# An antibody Fv against a Termititenax helix-turn-helix protein

The target was a helix-turn-helix domain containing protein from Termititenax, possibly a single domain of it.

Target sequence: MSDSQELQELCAILAKCCPKLSGEFLRAILTPNELRELCQRWRIIKMLAAGKAQREIAQTLKTSLCKITRGSRELQKKNSPLLQALQIRKQLRSQ

Starting Fv, numbered sequentially along each chain: VH: QVQLRESGPGLVKPSQTLSLTCTVSGDSVTSSNTNWNWIRQRPGRGLEWIGYIYSSGVTNYNPSLRSRIAISLETAKNQLSLRLSSVSAADTAIYYCARAGLPNPKSRFLLALIFWGQGTLVTVSS VL: DIQMTQSPSSLSASVGDRVTITCRASHNVYILLNWYQQKPGKAPKLLIYAADNLHSGVPSRFSGSGSRTDFTLTISSLQPEDFAAYYCQQDLLDYETFGQGTRLEIK

A model of the two together, with the target as the first chain:
């Protein structure tokens, strides 16, 4: 079974989970270090969208410019899923 | 279908508080996945966003006006309101209310100001 | 905060002309830029959302392009009813910013 097929199954399961169960699932399947990196990548995306300079982000989050540059590149992609997620976040914060 | 209409006094004296109401029909002010906006336009000038409110009561305001703005929902009357304190002649403008919506329902993240009221002129003068 | 600068502030053009209006953001807004038309005495009306998507009911002579900081609204063949003010608007952050507007006059 390919990684693509495994990811598709995981996404289908998560789509049926409430936010609480989704969090519990991620904490169960990821190591503490993997979870920290996931959360850091999300923090990078939010700071990039807020217009923060890349060096400021690296200093604030104690992370590499390489990870920040990757985040910036992913945000710029056509139909960026990260840009879509940021707009969904705006709507969720209203609730 | 969704309709918005602004109402309030046309004349307000300097230093007083400007109070406007926007009455919504064809939708509920408690609707999710939207925000309710106030925008103004001074004579001969461009559009200036004042702020918006979500159905939850969470607000975001124009930083340059933030200290003077209060936006609220009146859910029993299906209305939103604007209060702008300590007005001066610089606050003379046409005031619009507007509802954000999804221009493409399948693209659940792209909001734009689709629904606008016709506007109401408020003059600040002695 | 994000500032939006439109160019030109006003222009005159003839029916049938191709008209181009630009909008520049002080920060990267990706594709989250909308265009509105306001005819005299009327409320604004959405034309283009997310840089290049035509809103339902808007004539196909209108088009948008751009991303990041530089955006363009184009009217391919100007009609008499296109006399209006045009505004860009960023919708990336918690607050919205309009450009100062472009007034289009028909010769």
């Amino acid at each position: 079974m390919s990684d693509s097929q495994e990811l598709q199954e995981l996404c289908a399961i998560l789509a049926k989970c409430c936010p609480k169960l989704s969090g519990e699932f991620l904490r169960a399947i990821l190591t503490p270090n993997e979870l920290r990196e996931l959360c850091q990548r999300w923090r990078i995306i939010k700071m990039l969208a807020a217009g923060k300079a890349q060096r400021e982000i690296a200093q604030t989050l104690k992370t590499s410019l390489c990870k920040i540059t990757r985040g910036s590149r992913e945000l710029q992609k056509k139909n960026s899923p990260l840009l879509q997620a940021l707009q969904i976040r705006k709507q969720l914060r209203s609730q | 279908q969704v309709q918005l209409r602004e109402s309030g006094p046309g004349l307000v004296k300097p230093s007083q508080t400007l109070s406007l109401t926007c009455t919504v029909s064809g939708d509920s002010v408690t609707s999710s996945n939207t925000n309710w906006n106030w925008i103004r336009q001074r004579p001969g000038r461009g559009l200036e966003w004042i702020g918006y409110i979500y159905s939850s009561g969470v607000t975001n305001y124009n930083p340059s006006l933030r200290s003077r703005i209060a936006i609220s929902l009146e859910t029993a009357k299906n209305q939103l309101s604007l209060r702008l304190s300590s007005v001066s002649a610089a606050d003379t403008a046409i005031y619009y209310c507007a509802r954000a919506g999804l221009p493409n329902p399948k693209s659940r993240f792209l909001l734009a100001l689709i629904f606008w009221g016709q506007g109401t002129l408020v003059t600040v003068s002695s | 905060d994000i500032q939006m600068t439109q160019s030109p502030s006003s222009l005159s053009a003839s029916v049938g002309d191709r008209v181009t209006i630009t909008c520049r953001a002080s920060h990267n807004v990706y594709i989250l830029l909308n265009w509105y038309q306001q005819k005299p005495g009327k409320a604004p009306k959405l034309l283009i959302y997310a840089a290049d998507n035509l809103h339902s009911g808007v004539p196909s002579r209108f088009s948008g392009s751009g991303s990041r900081t530089d955006f363009t609204l184009t009217i391919s063949s100007l009609q008499p009813e296109d006399f209006a003010a045009y505004y860009c608007q960023q919708d990336l952050l918690d607050y919205e910013t309009f450009g100062q507007g472009t007034r289009l006059e028909i010769k």

All the structures and binding effects here came from computation, and none was measured.

## The light-chain loops and their heavy-chain neighbours

Round 1 made four swaps: N to H at position H:33, Y to W at H:52, Y to N at L:30 and L to T at L:93 (H: and L: mark the binder's heavy and light chains; residue names without a prefix are the target's). Per the model, binding fell far below that of the starting design, our first incumbent. The variant could not be placed reliably. The two heavy-chain residues had only grazed the target, but L:Y30 had rested against L75, Q76 and L83, and L:L93 had made a backbone hydrogen bond to K90. Losing the tyrosine ring was one plausible cause among four.

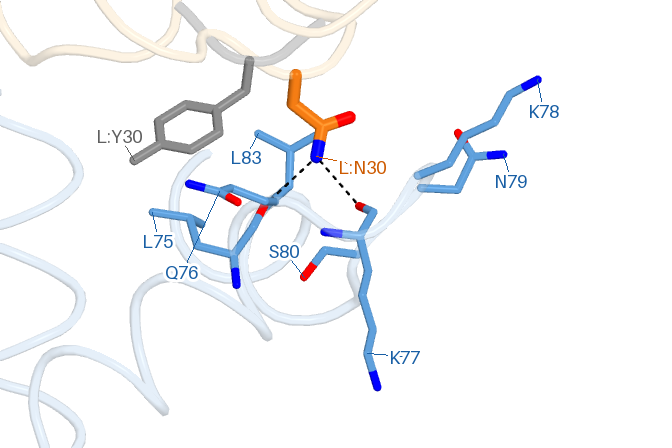
Y to N at L:30 near L75, Q76 and L83, with the old side chain gray, the new one orange and target residues blue. Only one of the repeated predictions is pictured each time, with dashes for its possible hydrogen bonds; only those that persist from model to model count as bonds in the text.

In round 2, after L to F at position L:93, predicted affinity was higher, and this became the incumbent. This CDR-L3 residue kept its backbone bond to K90 and now lay against A50 and G51. Such small residues leave room for a flat ring, which probably outweighed the loss of a salt bridge between L:D94 and R93.

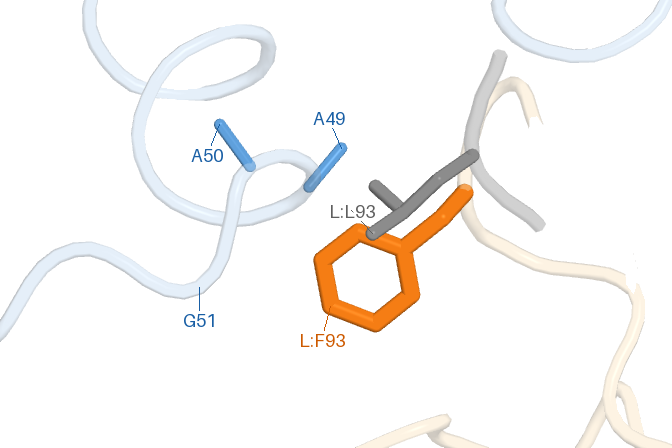
L to F at L:93, beside A49, A50 and G51.

## The heavy-chain loops and the target's C-terminal end

Round 3 tried F to Y at position H:109, giving a binder predicted to be looser than the incumbent. Both rings sat against L83, Q84 and Q87, so in this setting the hydroxyl added no contact. Meanwhile H:Y54 and H:S56 shifted from the K90–Q91 stretch toward S94. The contacts did not clearly explain the decline.

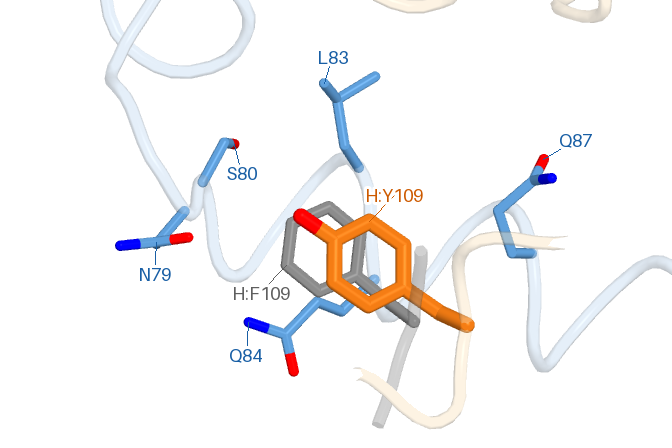
F to Y at H:109, beside L83, Q84 and Q87.

Round 4 paired Y to F at position H:54 with N to H at H:60, both in CDR-H2. Modelled binding moved upward, and the pair was kept. H:F54 covered K90 and Q91 as the tyrosine had, while H:H60 hydrogen-bonded to the backbone of K90, a residue the asparagine had only brushed. That bond may have helped, though neither swap was tested alone.

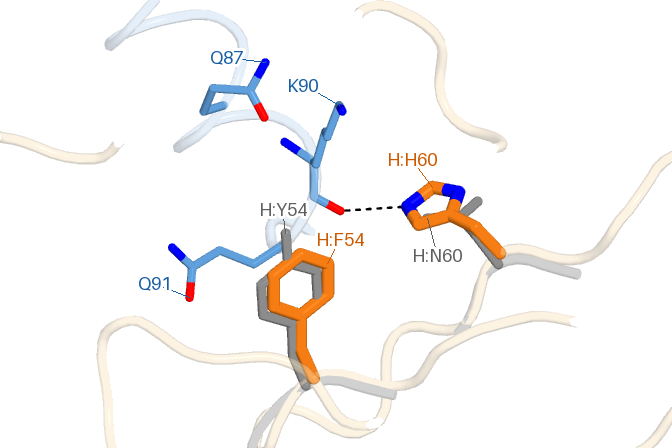
Y to F at H:54 and N to H at H:60, near Q87, K90 and Q91.

In round 5, after N to D at position H:33 and S to R at H:107, predicted affinity was about the same, so the incumbent stayed. Neither residue at H:33 engaged the target steadily. H:R107 reached N79 with a new hydrogen bond, but exposed polar bonds compete with water and often earn little.

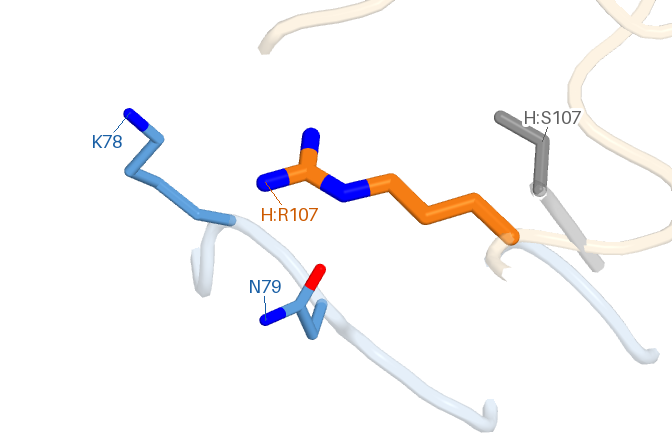
S to R at H:107, near K78 and N79.

Round 6 combined N to D at position H:33, F to Y at H:109, L to F at H:110 and I to T at L:31. The result was predicted to bind more tightly, and all four were carried forward. In CDR-H3, the light touch of H:F109 gave way to a tyrosine nestled against Q84, Q87 and I88, with a backbone hydrogen bond to Q84 and another bond to Q91. H:F110 spread across N79 and Q84, where leucine had just skimmed Q84. H:D33 stayed marginal, and L:T31 gave up the isoleucine's packing against K78 and L83. The broader CDR-H3 surface was a likely source of the gain, but the same tyrosine had lost on its own in round 3, so its value seemed to depend on context.

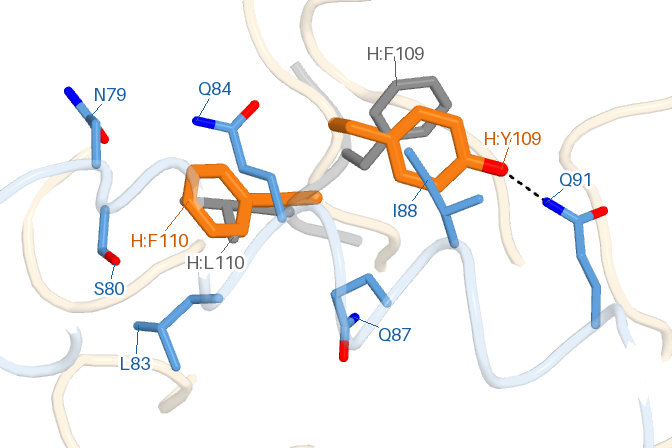
F to Y at H:109 and L to F at H:110, among N79, Q84, Q87, I88 and Q91.

## Where the two chains meet around L83 and Q87

Round 7 tested L to F at both positions H:111 and L:32. Per the model, binding dropped far below the incumbent's. H:111 traded a faint contact with Q87 for one with Q91, and L:F32 met L83 and Q87 just as leucine had. However, H:F110 came away from N79 and Q84, suggesting that the extra bulk displaced a useful neighbour.

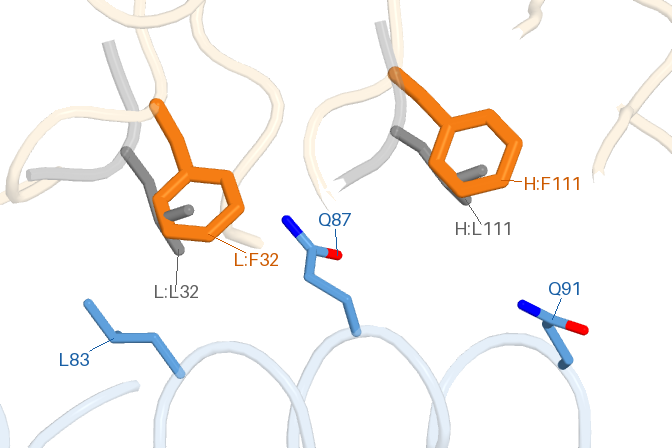
L to F at L:32 and H:111, near L83, Q87 and Q91.

In round 8, after F to L at both positions H:110 and L:93, predicted affinity was lower, and the rings stayed. H:L110 kept Q84 but lost N79, while L:L93 kept A50 and its backbone bond to K90 but lost G51. Each leucine covered less of the target, consistent with the gain isolated in round 2.

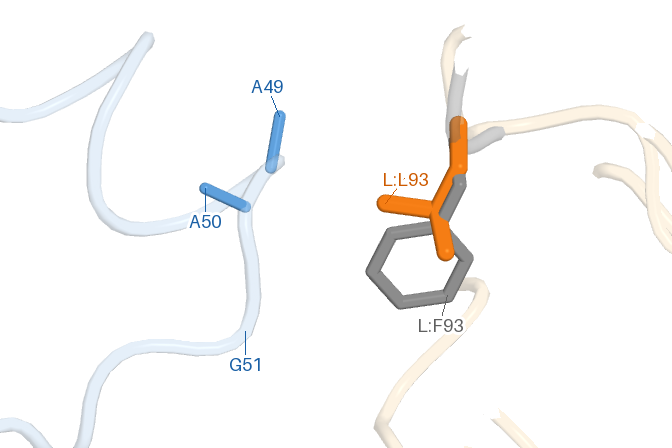
F to L at L:93, beside A49, A50 and G51.

Round 9 changed CDR-L1, with Y to M at position L:30 and L to H at L:32. This binder was expected to be looser than the incumbent, and it adopted a different pose. L:M30 touched L83 and Q84, abandoning L75 and Q76. L:H32 gained a hydrogen bond to Q87 but let go of L83. That bond apparently could not replace the lost hydrophobic contacts.

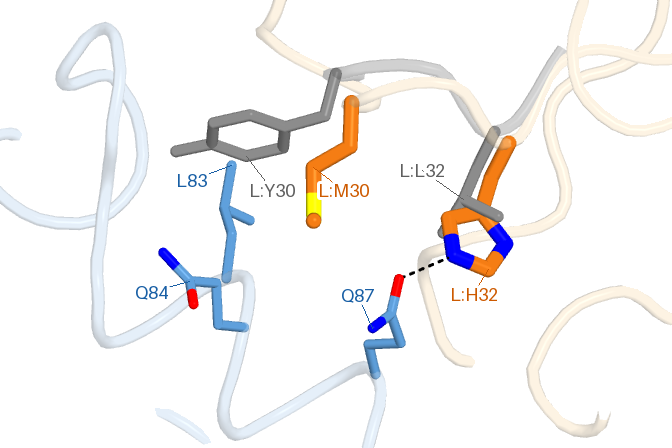
Y to M at L:30 and L to H at L:32 near L83, Q84 and Q87, with the old binder laid onto the new pose.

## The loops around the N79–S94 stretch

Round 10 brought V to Y at position H:58, Y to H at H:109, F to Q at H:110 and N to Y at L:28. Modelled binding moved sharply downward from the incumbent's. H:Y58 kept only S94 from the valine's contacts with Q91, R93 and S94. H:H109 merely brushed Q84 and Q87, H:Q110 found no lasting partner, and L:Y28 lost the asparagine's hydrogen bond to Q76. All four sites gave something up, so none could be singled out.

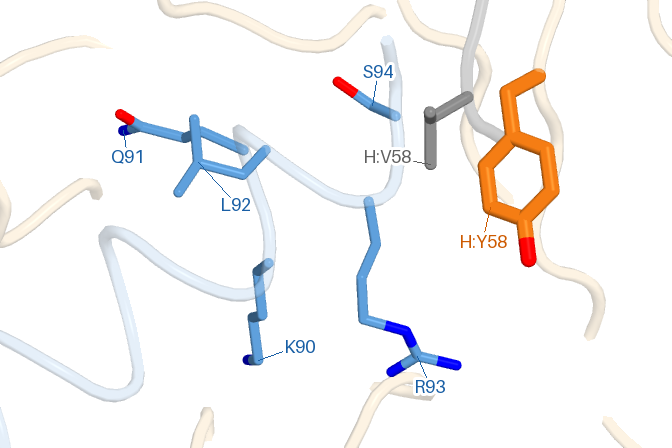
V to Y at H:58, near Q91, R93 and S94.

In round 11, after R to K at position H:108, L to D at L:32, D to N at L:91 and F to W at L:93, predicted affinity was far below the incumbent's. H:K108 lost the arginine's contact with N79, and neutral L:N91 could not keep the salt bridge to K90. L:D32 bonded to Q87 but put a charge against hydrophobic L83. L:W93 bonded to the backbone of A49 while leaving G51, and H:F110 again lost its hold. The changes in charge may both have been costly.

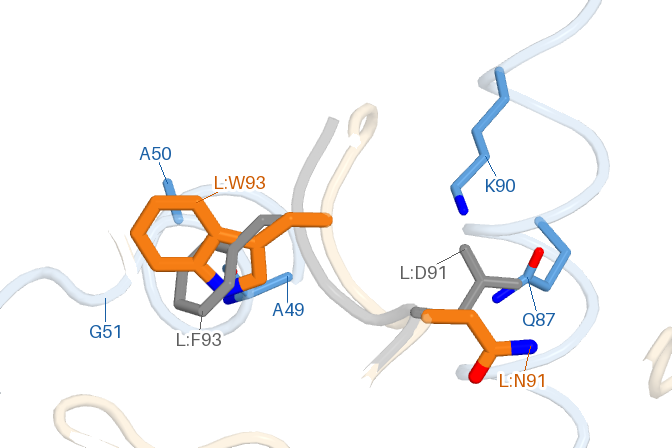
F to W at L:93 and D to N at L:91, near A49, A50, G51, Q87 and K90.

Round 12, K to S at position H:106, gave a binder predicted to be on par with the incumbent, which stayed. Neither side chain made lasting contact with the target, probably why the swap mattered so little.

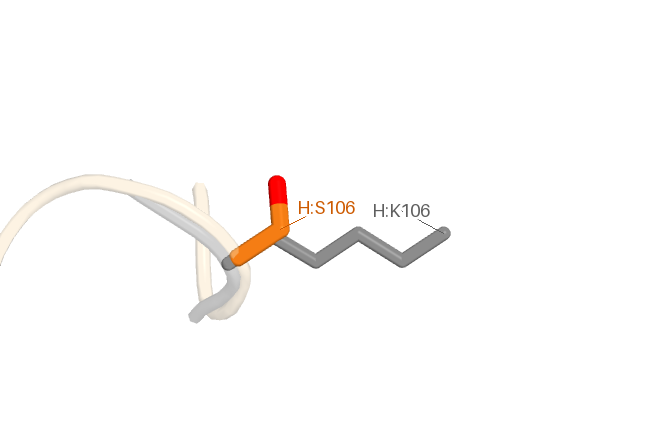
K to S at H:106, with no target residue close enough to draw.

## The K77–S80 loop and its flanking helices

Round 13 joined F to Y at position H:54 with D to W at L:52. Per the model, binding moved upward, making a new incumbent. In CDR-L2, a salt bridge to K78 gave way to tryptophan lying against that lysine, whose long hydrocarbon stem suits an aromatic face. The restored H:Y54 touched Q91 and S94 instead of K90 and Q91. H:S56 and L:S67 gained hydrogen bonds to the backbones of S94 and Q76, while H:H60 lost its bond to K90. The gain could not be divided between the two swaps.

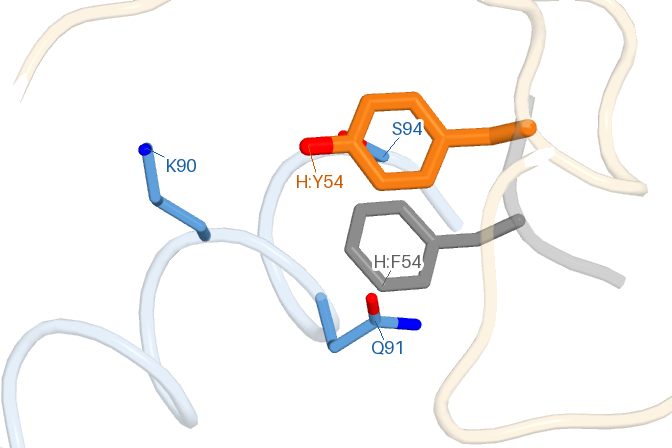
F to Y at H:54, near K90, Q91 and S94.

In round 14, after Y to M at position L:30 and L to F at L:32, predicted affinity was far below the incumbent's. No dependable pose emerged, so the new contacts were unknown. The original pair had covered L75, Q76, L83 and Q87, and each replacement had already featured in a losing round, suggesting a patch sensitive to shape.

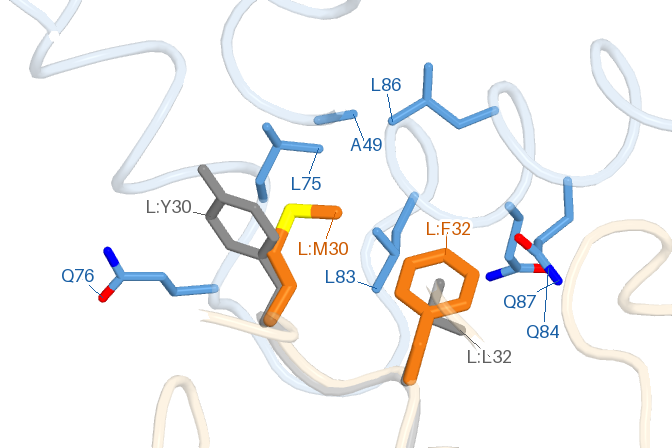
Y to M at L:30 and L to F at L:32 near L75, Q76, L83 and Q87, with the variant laid onto the earlier pose.

Round 15 tried Y to Q at position L:30 and L to A at L:92. The binder was expected to be far looser than the incumbent, and its placement was again uncertain. Alanine could in principle keep the backbone bond that L:L92 made to K90, which cast suspicion on the missing tyrosine ring, although the leucine might also have supported its loop.

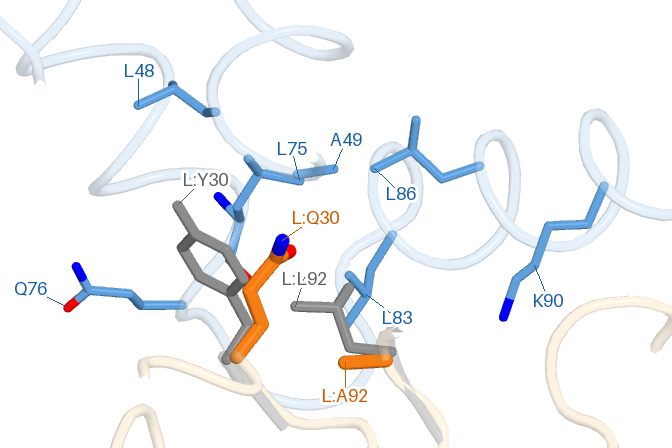
Y to Q at L:30 and L to A at L:92 near L75, Q76, L83 and K90, with the variant laid onto the earlier pose.

Round 16 made the swaps R to G at position H:108 and F to I at H:110. Modelled binding fell steeply, and the incumbent held. Glycine lost the arginine's contact with N79 and only grazed Q84, while isoleucine kept none of the ring's contacts with N79, L83 and Q84. Side-chain reach seemed to matter here, and glycine may also have loosened the loop.

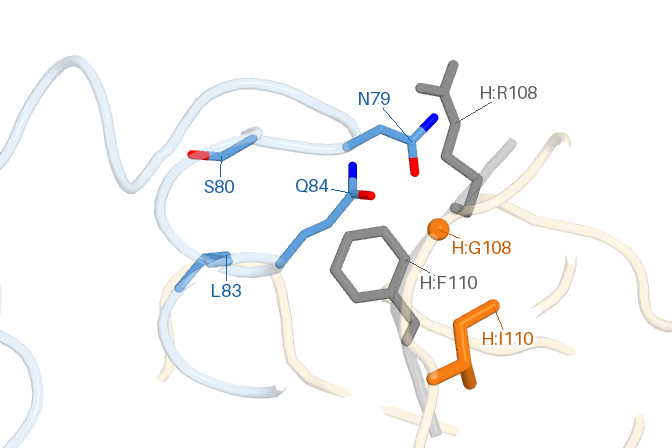
F to I at H:110 and R to G at H:108, near N79, L83 and Q84.

## What this target wants from a binder

The best design came from round 13, with a confidently modelled interface and predicted binding far stronger than at the start. It carried H:D33, H:H60, H:Y109, H:F110, L:T31, L:W52 and L:F93.

Final sequence: VH: QVQLRESGPGLVKPSQTLSLTCTVSGDSVTSSDTNWNWIRQRPGRGLEWIGYIYSSGVTHYNPSLRSRIAISLETAKNQLSLRLSSVSAADTAIYYCARAGLPNPKSRYFLALIFWGQGTLVTVSS VL: DIQMTQSPSSLSASVGDRVTITCRASHNVYTLLNWYQQKPGKAPKLLIYAAWNLHSGVPSRFSGSGSRTDFTLTISSLQPEDFAAYYCQQDLFDYETFGQGTRLEIK

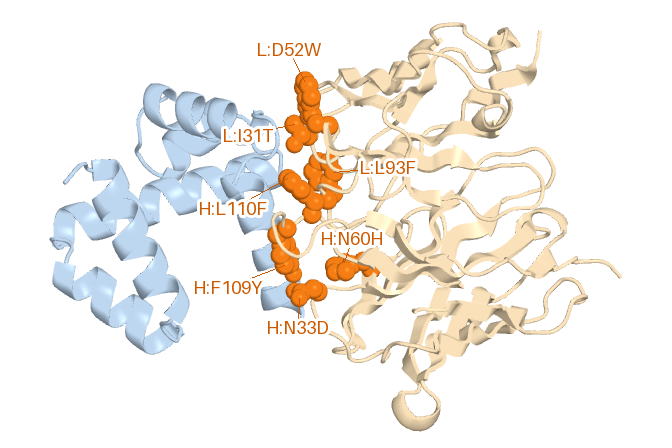
The whole final complex, with the target pale blue, the binder pale orange and side chains that differ from the start as orange spheres.

The predictions favored aromatic coverage of the surface from L75 to Q91: tyrosine at L:30 against L75, Q76 and L83, phenylalanine at H:110 against N79, L83 and Q84, and, in that company, tyrosine at H:109 along Q87, I88 and Q91. They also favored leucine at L:32, arginine at H:108 and, as part of a paired change, tryptophan at L:52 against K78.

K90 was held by backbone hydrogen bonds from L:91 to L:93, where aspartate at L:91 and phenylalanine at L:93 fared best. That phenylalanine was the only gain isolated by a single swap, although its packing against A50 and G51 was not steady in the final model. At the far end, H:Y54 and H:S56 engaged S94.

The predictions argued against removing the rings at L:30 or H:110, putting bulky or polar residues at L:32, and trading packing for a lone hydrogen bond. Those warnings rested on combined swaps, so they applied more firmly to each patch than to any one residue.